The starting design is a nanobody (VHH) of 121 residues, and its target is a BspA-like surface antigen from Brachyspira.

Target sequence: MLYAIKEINIPNSVNTIGAYAFQSCLNLEKIIFGDNLETIGDGAFIYCQSLKELTIPSSLKSIGNNAFDSASSLTTVTYLGKTPDDITTKGSGIFDNCTSLTTLIVPNATNPNDEKWKTFLGGKFTIVKQQ

Starting design: QVQLQESGGGLVQAGGSLRLSCAASGRTSSIKQNGWFRQAPGKEREFVAAIILKFDFRNYADSVKGRFTISRDNAKNTVYLQMNSLKPEDTAVYYCAAHSLGEGGKVEVYWGQGTQVTVSS

The predicted pose of the binder on its target:
Amino acid sequence: MLYAIKEINIPNSVNTIGAYAFQSCLNLEKIIFGDNLETIGDGAFIYCQSLKELTIPSSLKSIGNNAFDSASSLTTVTYLGKTPDDITTKGSGIFDNCTSLTTLIVPNATNPNDEKWKTFLGGKFTIVKQQ
Amino acid sequence: QVQLQESGGGLVQAGGSLRLSCAASGRTSSIKQNGWFRQAPGKEREFVAAIILKFDFRNYADSVKGRFTISRDNAKNTVYLQMNSLKPEDTAVYYCAAHSLGEGGKVEVYWGQGTQVTVSS
């Protein structure tokens, strides 16, 4: 719980972010994930209300319950993977209370018009685009 | 809006115990997380312990793990900090915090006025 942190860089050596690791980082505006991140635990970023955008790397295989719950300033998620089904283990409520979230950007998608993108990770994306 | 009232602070000898209480009133149903923070003279306020109510998940600063326990009585809207094996370096003003989820998913943080804990050697 790191109230003072506005930006965090997750090194490429990190494969797993543990459950609740960054809970209530209320001033966190930006997260840069490393290229080898495979797991984001339950509630890892719960109540990160200042987080504005998020880039999910193609390496991610698992994301836990409520991982980004109450990221209320989050408007845009970028996902670097190719299909909406590439993340094989996903919890519920990942974007619960993300009341500003509208946009999913999928630059590497094999089919950006796939209807499954609209509910990717349980989100409600009204805008899905490749760039 | 949430109001928080701490109690239970005081003077105690090293090795002793204290139990802090924090009673919440007002819009208590909106509280999603309770926490304890402390501030020693000349230092920044630091995290001590938190409980996420939905998951009953409890988290502690490394400096207090194994010695301090956070708990909550839902019926009384009261959170507790049981502090055992107290050390002089635990001397601080202890603040209760509540994280309340408002409309639009915005988290608001409410603080108590603090209670002094002094640990003598």
């Amino acid at each position: 719980m790191l109230y003072a942190i506005k930006e965090i860089n997750i090194p490429n050596s990190v494969n797993t972010i543990g459950a609740y690791a960054f809970q209530s980082c209320l001033n966190l505006e930006k997260i840069i994930f490393g290229d080898n991140l495979e797991t984001i635990g339950d509630g890892a970023f719960i109540y990160c209300q200042s987080l504005k955008e998020l880039t999910i790397p193609s390496s991610l295989k698992s994301i836990g319950n409520n991982a980004f719950d109450s990221a209320s300033s989050l408007t845009t998620v970028t996902y670097l993977g190719k299909t909406p089904d590439d993340i094989t283990t996903k919890g519920s409520g990942i974007f619960d209370n993300c009341t500003s979230l509208t946009t999913l950007i999928v630059p590497n998608a094999t089919n950006p018009n796939d209807e499954k993108w609209k509910t990717f990770l349980g989100g409600k994306f009204t805008i899905v685009k490749q760039q | 809006q949430v109001q928080l009232q701490e109690s239970g602070g005081g003077l105690v000898q090293a090795g002793g115990s204290l139990r802090l209480s924090c009673a919440a009133s007002g819009r208590t149903s909106s509280i999603k997380q309770n926490g304890w923070f402390r501030q020693a003279p000349g230092k920044e306020r630091e995290f001590v312990a938190a409980i996420i109510l939905k998951f009953d998940f409890r988290n502690y600063a490394d400096s207090v793990k194994g010695r301090f326990t956070i708990s909550r009585d839902n019926a009384k809207n009261t959170v507790y900090l049981q502090m055992n094996s107290l050390k002089p370096e635990d001397t601080a003003v202890y603040y209760c915090a509540a994280h309340s989820l408002g409309e639009g998913g915005k988290v608001e943080v409410y603080w108590g006025q603090g209670t002094q804990v002094t640990v003598s050697s």

Residues are numbered sequentially along each chain, not by an antibody scheme. Every structure here, and every gain, loss or tie, is computed rather than measured.

The binder sits against loops of the target. In CDR1, Lys32 rests on target Tyr47 and Gln33 hydrogen-bonds to target Ser24. In CDR2, Ile52, Phe55 and Phe57 gather around target Tyr20. In CDR3, His99 hydrogen-bonds to target Tyr3 and Ser24, and Val107 makes a backbone hydrogen bond to target Gln49. Framework residues Phe37, Phe47 and Trp111 together cover target Met1 and Tyr3.

Each step makes one replacement in the template, meaning the best design so far.

## Step 1: Lys106→Glu

True or false: Lys106→Glu in CDR3 is predicted to favor binding.

Result: False; it is predicted to disfavor binding. Lys106 only grazes target Gln49 and Ser72, and the glutamate variant cannot be placed reliably. The charge is reversed, but these faint contacts do not explain the loss.

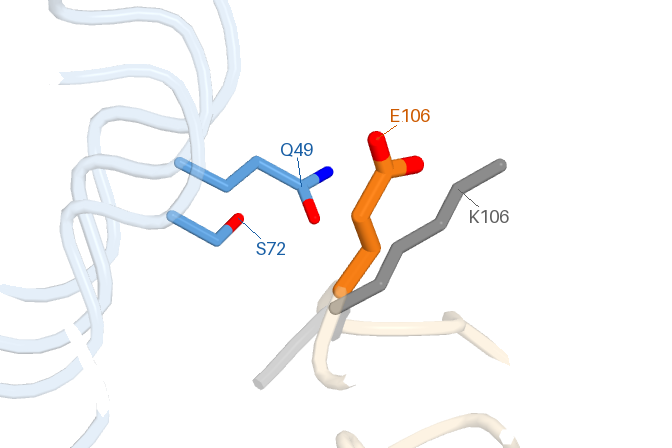
Lys106→Glu overlaid on the template's pose near target Gln49 and Ser72, with the old side chain gray, the new one orange and target residues blue. Each close-up shows one of several predicted models, with close polar atoms joined by dashes; a bond that most other predictions lack is treated as absent in the text.

## Step 2: Asn59→His

If we make Asn59→His in CDR2, do we lose predicted affinity?

Result: Yes, it falls. Asn59 brushes target Gln23, while the variant has no dependable modelled position. The larger ring may fit poorly there, though the contacts cannot confirm this.

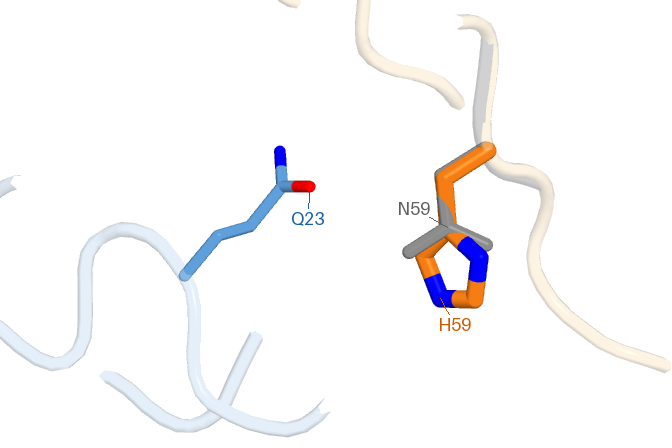
Asn59→His overlaid on the template's pose beside target Gln23.

## Step 3: Gln33→Glu

True or false: Gln33→Glu in CDR1 costs the binder some predicted binding.

Result: False; predicted binding improves, and Glu33 enters the template. Glutamate keeps glutamine's hydrogen bond to target Ser24, adds one to target Gln23 and lies against target Met1. The side chains are similar in shape, but both carboxylate oxygens accept hydrogen bonds, which probably suits this polar patch.

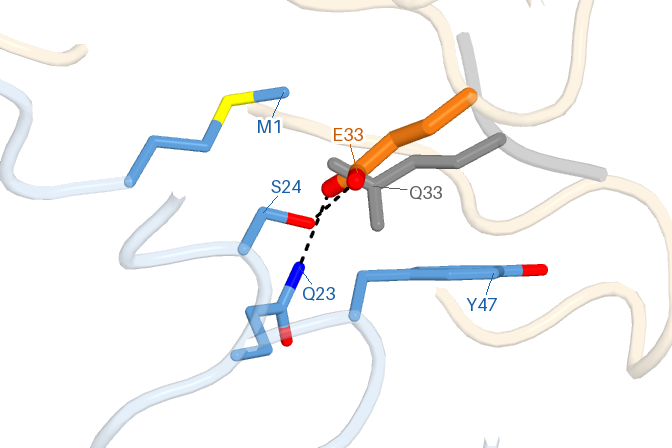
Gln33→Glu among target Met1, Gln23, Ser24 and Tyr47.

## Step 4: Val109→Leu

True or false: relative to the template, Val109→Leu in CDR3 favors modelled binding.

Result: False; modelled binding weakens. Valine lightly touches target Tyr3 and Leu26. Leucine settles against that Leu26, but binder His99 loses its hydrogen bond and packing with target Tyr3. The extra bulk seems to disturb a neighbor.

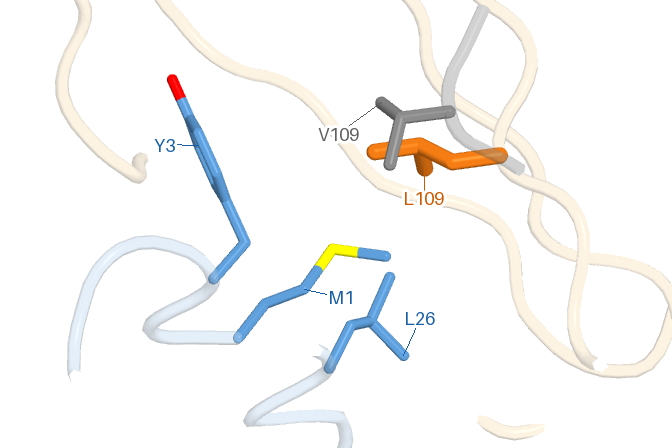
Val109→Leu near target Met1, Tyr3 and Leu26.

## Step 5: Ile52→Lys

Does Ile52→Lys in CDR2 lower the computed affinity?

Result: Yes, sharply. Ile52 fits against target Tyr20 and Gln23, and the lysine variant yields no trustworthy arrangement. A flexible, charged side chain is probably a poor substitute for a branched hydrophobic one, since burying a charge is costly.

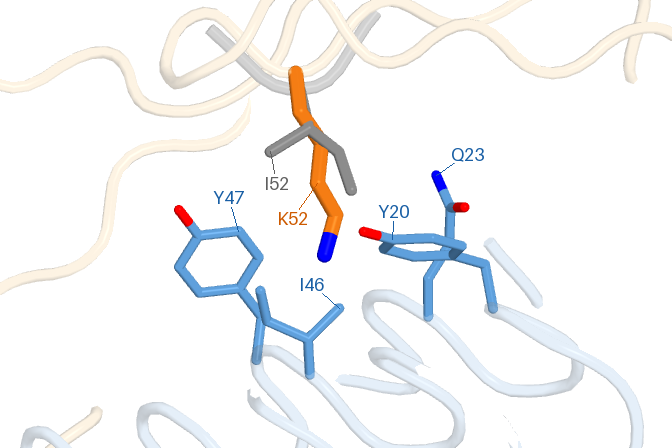
Ile52→Lys overlaid on the template's pose among target Tyr20, Gln23, Ile46 and Tyr47.

## Step 6: Glu33→Thr

True or false: Glu33→Thr in CDR1 is expected to cost some binding.

Result: True, and the expected loss is large. Glu33 touches target Met1 and hydrogen-bonds to target Gln23 and Ser24; with threonine, the binder's placement is uncertain. Shorter and uncharged, threonine probably cannot reproduce those bonds.

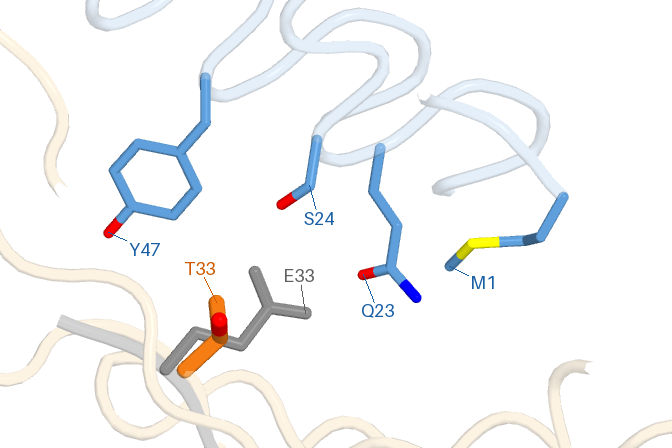
Glu33→Thr with target Met1, Gln23, Ser24 and Tyr47.

## Step 7: Val107→Leu

True or false: Val107→Leu in CDR3 is predicted to favor binding.

Result: True, and Leu107 is carried forward. In the template, valine touches target Leu26 and makes a backbone hydrogen bond to target Gln49. Leucine keeps both and also reaches target Tyr47, while binder Lys106 gains a hydrogen bond to target Ser73. The longer side chain appears to fill this hydrophobic patch better.

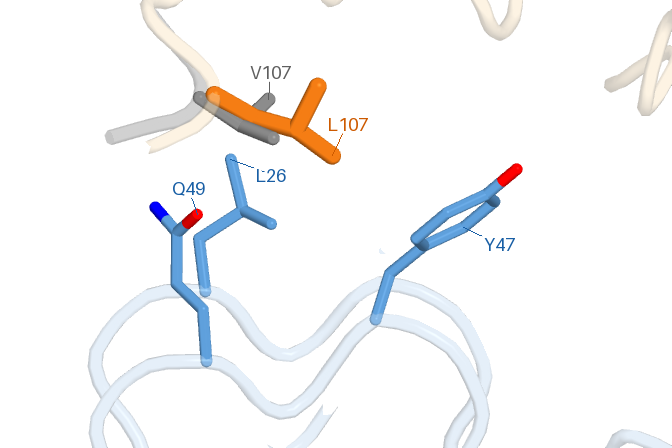
Val107→Leu beside target Leu26, Tyr47 and Gln49.

## Step 8: Val109→Leu

If we make Val109→Leu with Leu107 now present in CDR3, do we lose predicted affinity?

Result: Yes, it falls steeply. Valine and leucine both rest on target Tyr3 here, but the hydrogen bond from binder Lys106 to target Ser73 disappears. Again the cost seems to arise elsewhere in the loop.

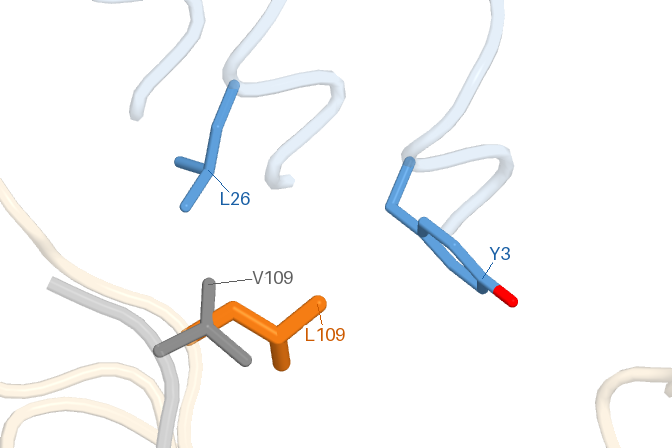
Val109→Leu beside target Tyr3 and Leu26.

## Step 9: Phe55→Leu

True or false: Phe55→Leu in CDR2 costs some modelled binding.

Result: False; modelled binding strengthens, and Leu55 joins the template. Phenylalanine lies against target Ile46 and Asn66 in the preceding design, whereas leucine meets target Tyr20. The smaller side chain may fit more comfortably alongside binder Ile52 and Phe57, which touch the same ring.

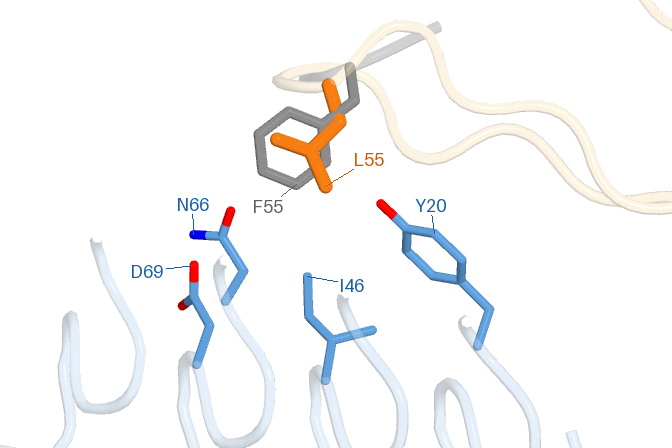
Phe55→Leu with target Tyr20, Ile46, Asn66 and Asp69.

## Step 10: Glu33→Tyr

True or false: relative to the template, Glu33→Tyr in CDR1 favors computed binding.

Result: False; computed binding is much weaker. Glutamate's hydrogen bonds to target Gln23 and Ser24 vanish, as does its packing with target Met1 and Tyr47. Tyrosine merely leans on that Ser24. Binder Phe37, Phe47 and Ala50 also lose target Met1, suggesting that the bulky ring pushes the surfaces apart.

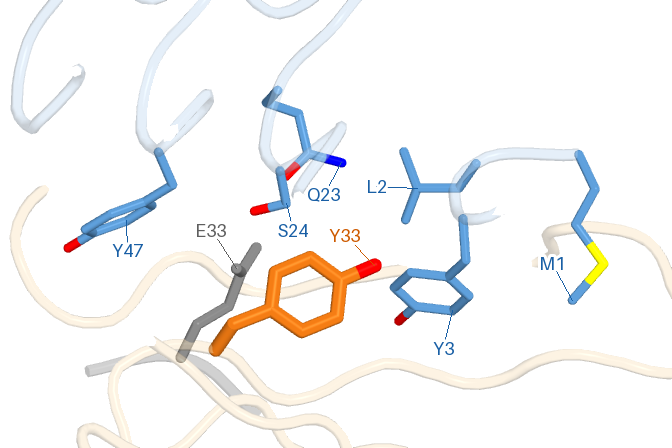
Glu33→Tyr among target Met1, Leu2, Tyr3, Gln23, Ser24 and Tyr47.

## Step 11: His99→Arg

If we make His99→Arg in CDR3, do we lose predicted affinity?

Result: Yes, a great deal. His99 hydrogen-bonds to target Tyr3 and nestles against it and target Leu26. The arginine variant has no reliable placement. Its long, charged side chain may not fit where a compact ring does.

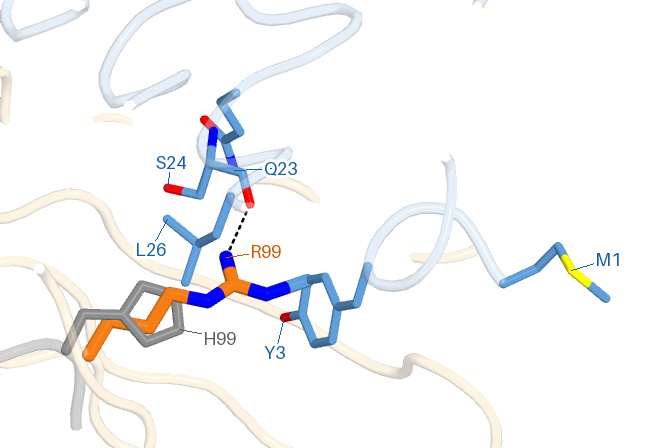
His99→Arg with target Met1, Tyr3, Gln23, Ser24 and Leu26.

## Step 12: Leu107→Ser

True or false: Leu107→Ser in CDR3 is expected to cost some binding.

Result: True; expected binding drops heavily. Serine touches and hydrogen-bonds to target Gln49 but gives up leucine's contact with target Leu26 and Tyr47. Binder His99 trades target Tyr3 for Tyr47, and binder Lys106 leaves target Gln49. A small polar group apparently cannot replace the hydrophobic packing.

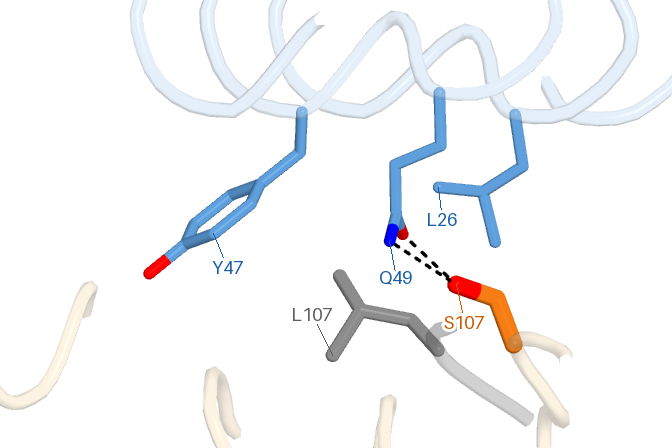
Leu107→Ser beside target Leu26, Tyr47 and Gln49.

## Step 13: Phe57→Leu

True or false: Phe57→Leu in CDR2 is predicted to favor binding.

Result: False; it is predicted to disfavor binding. Leucine rests on target Tyr20 as phenylalanine does, although binder Leu55 loses touch with that ring. These contacts alone do not establish a cause.

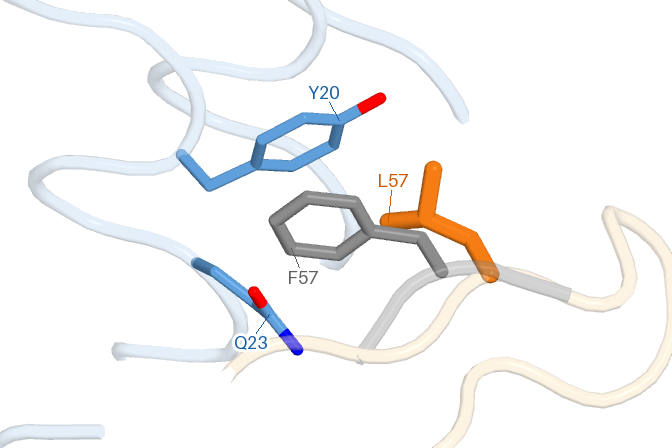
Phe57→Leu near target Tyr20 and Gln23.

## Step 14: Ile52→Met

Does Ile52→Met in CDR2 lower the modelled affinity?

Result: Yes, greatly. Methionine keeps isoleucine's contacts with target Tyr20, Gln23, Ile46 and Tyr47, yet binder Glu33 and Asn59 lose their hydrogen bonds to that Gln23. Like lysine, methionine is long and unbranched, so shape probably matters here as well as hydrophobicity.

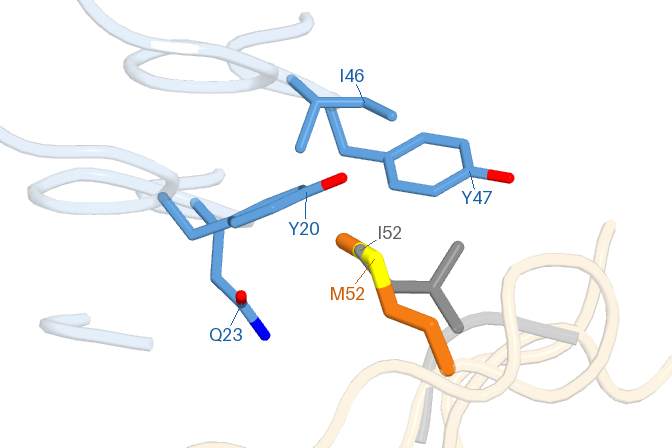
Ile52→Met among target Tyr20, Gln23, Ile46 and Tyr47.

## Step 15: Phe57→Tyr

True or false: Phe57→Tyr in CDR2 costs some predicted binding.

Result: False; predicted binding stays about level, and the template keeps Phe57. Either ring lies against target Tyr20, and the added hydroxyl gains no hydrogen bond to the target.

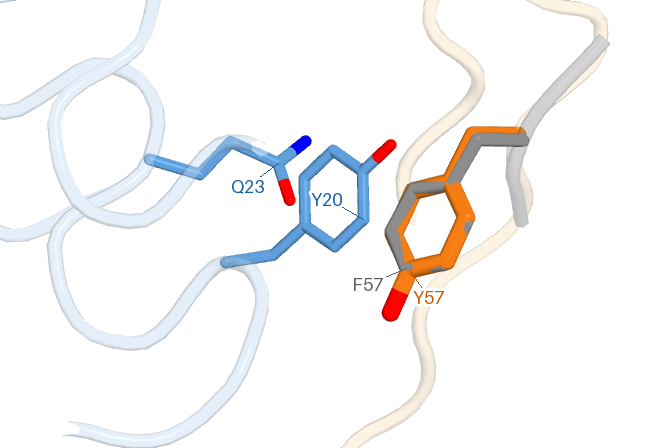
Phe57→Tyr near target Tyr20 and Gln23.

## Step 16: Phe57→Glu

True or false: relative to the template, Phe57→Glu in CDR2 favors computed binding.

Result: False; computed binding is essentially unaffected, and Phe57 stays. Glutamate still touches target Tyr20. Binder Asn59 gains contact with that ring as Leu55 loses it, and binder Ile52 loses target Tyr47. These shifts may offset each other. An aromatic side chain seems unnecessary here, though why glutamate fares better than leucine remains uncertain.

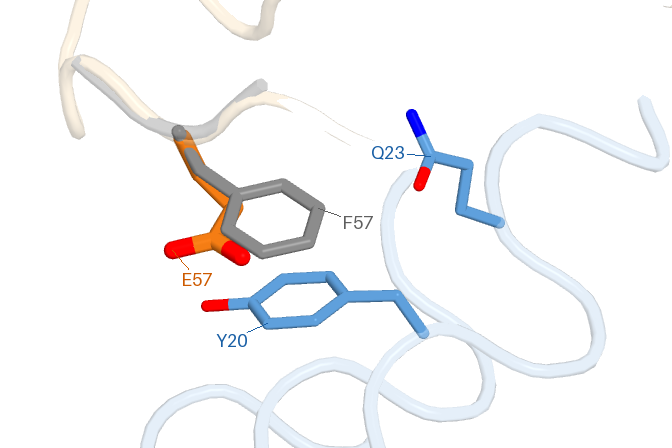
Phe57→Glu near target Tyr20 and Gln23.

## Step 17: Leu107→Ile

If we make Leu107→Ile in CDR3, do we lose predicted affinity?

Result: No, it is roughly kept, and the template retains Leu107. Isoleucine preserves the packing with target Leu26 and Tyr47 and the backbone hydrogen bond to target Gln49. Hydrophobic size appears to matter more here than where the side chain branches.

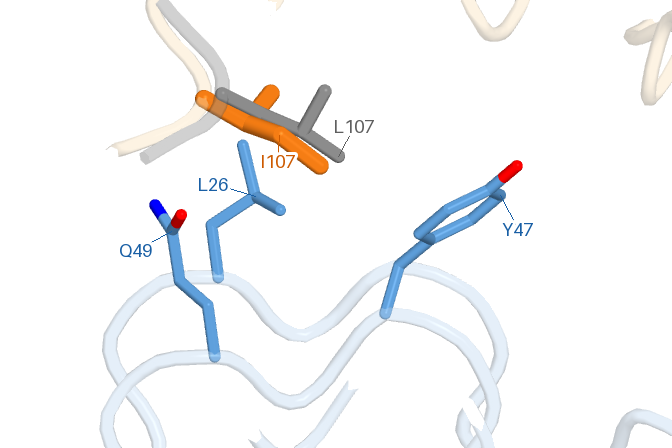
Leu107→Ile beside target Leu26, Tyr47 and Gln49.

## Step 18: Val109→Leu

True or false: with Leu55 in the template, Val109→Leu in CDR3 costs some modelled binding.

Result: True; the modelled loss is large. Valine rests on target Tyr3, whereas leucine finds no lasting contact. Binder Ala50 loses target Met1, and binder Asn59 and His99 lose their hydrogen bonds to target Gln23 and Tyr3, respectively. In each template tested, leucine here seems to unsettle other contacts.

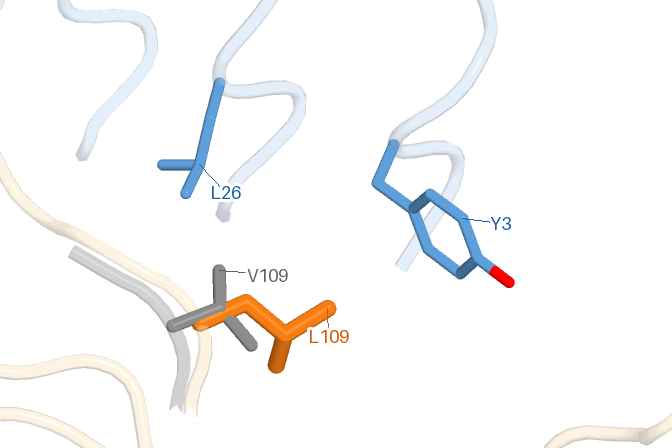
Val109→Leu beside target Tyr3 and Leu26.

## What this target wants from a binder

The best design carries Gln33→Glu, Phe55→Leu and Val107→Leu. It is predicted to bind far better than the starting design, and its interface is modelled with confidence.

Final design: QVQLQESGGGLVQAGGSLRLSCAASGRTSSIKENGWFRQAPGKEREFVAAIILKLDFRNYADSVKGRFTISRDNAKNTVYLQMNSLKPEDTAVYYCAAHSLGEGGKLEVYWGQGTQVTVSS

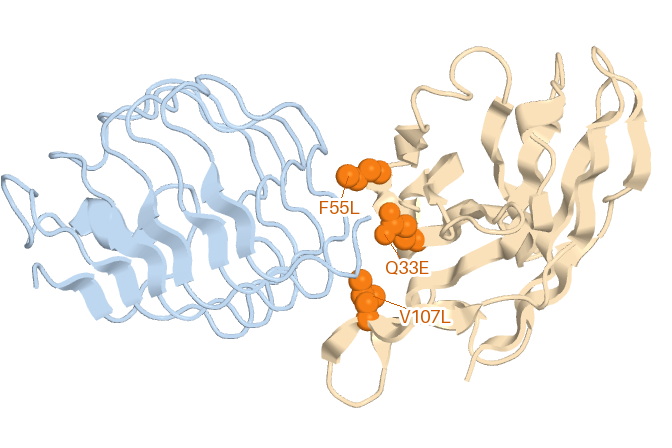
The final complex, with the target pale blue, the binder pale orange and the replaced side chains as orange spheres.

The predictions favor glutamate at binder position 33, hydrogen-bonding to target Gln23 and Ser24, with closely fitted hydrophobic side chains elsewhere. These are isoleucine at 52 against target Tyr20, Gln23, Ile46 and Tyr47, leucine at 55 on target Tyr20, and leucine or isoleucine at 107 across target Leu26 and Tyr47. At target Tyr3, they favor keeping the binder's compact His99 and Val109. Binder position 57 is more permissive, accepting phenylalanine, tyrosine or glutamate, though leucine does worse.

Binder Asn59 and Lys106, which end up hydrogen-bonded to target Gln23 and Ser73, are preferred over histidine and glutamate, respectively. The framework contacts with target Met1 and Tyr3 and a salt bridge from binder Lys54 to target Asp69 also appear in the final model, but no step tests them.

The predictions most strongly disfavor threonine or tyrosine at binder position 33, long unbranched side chains at 52, arginine at 99, serine at 107 and leucine at 109. Keeping a residue's own contacts is not enough: the favored side chains also leave their neighbors' hydrogen bonds largely intact.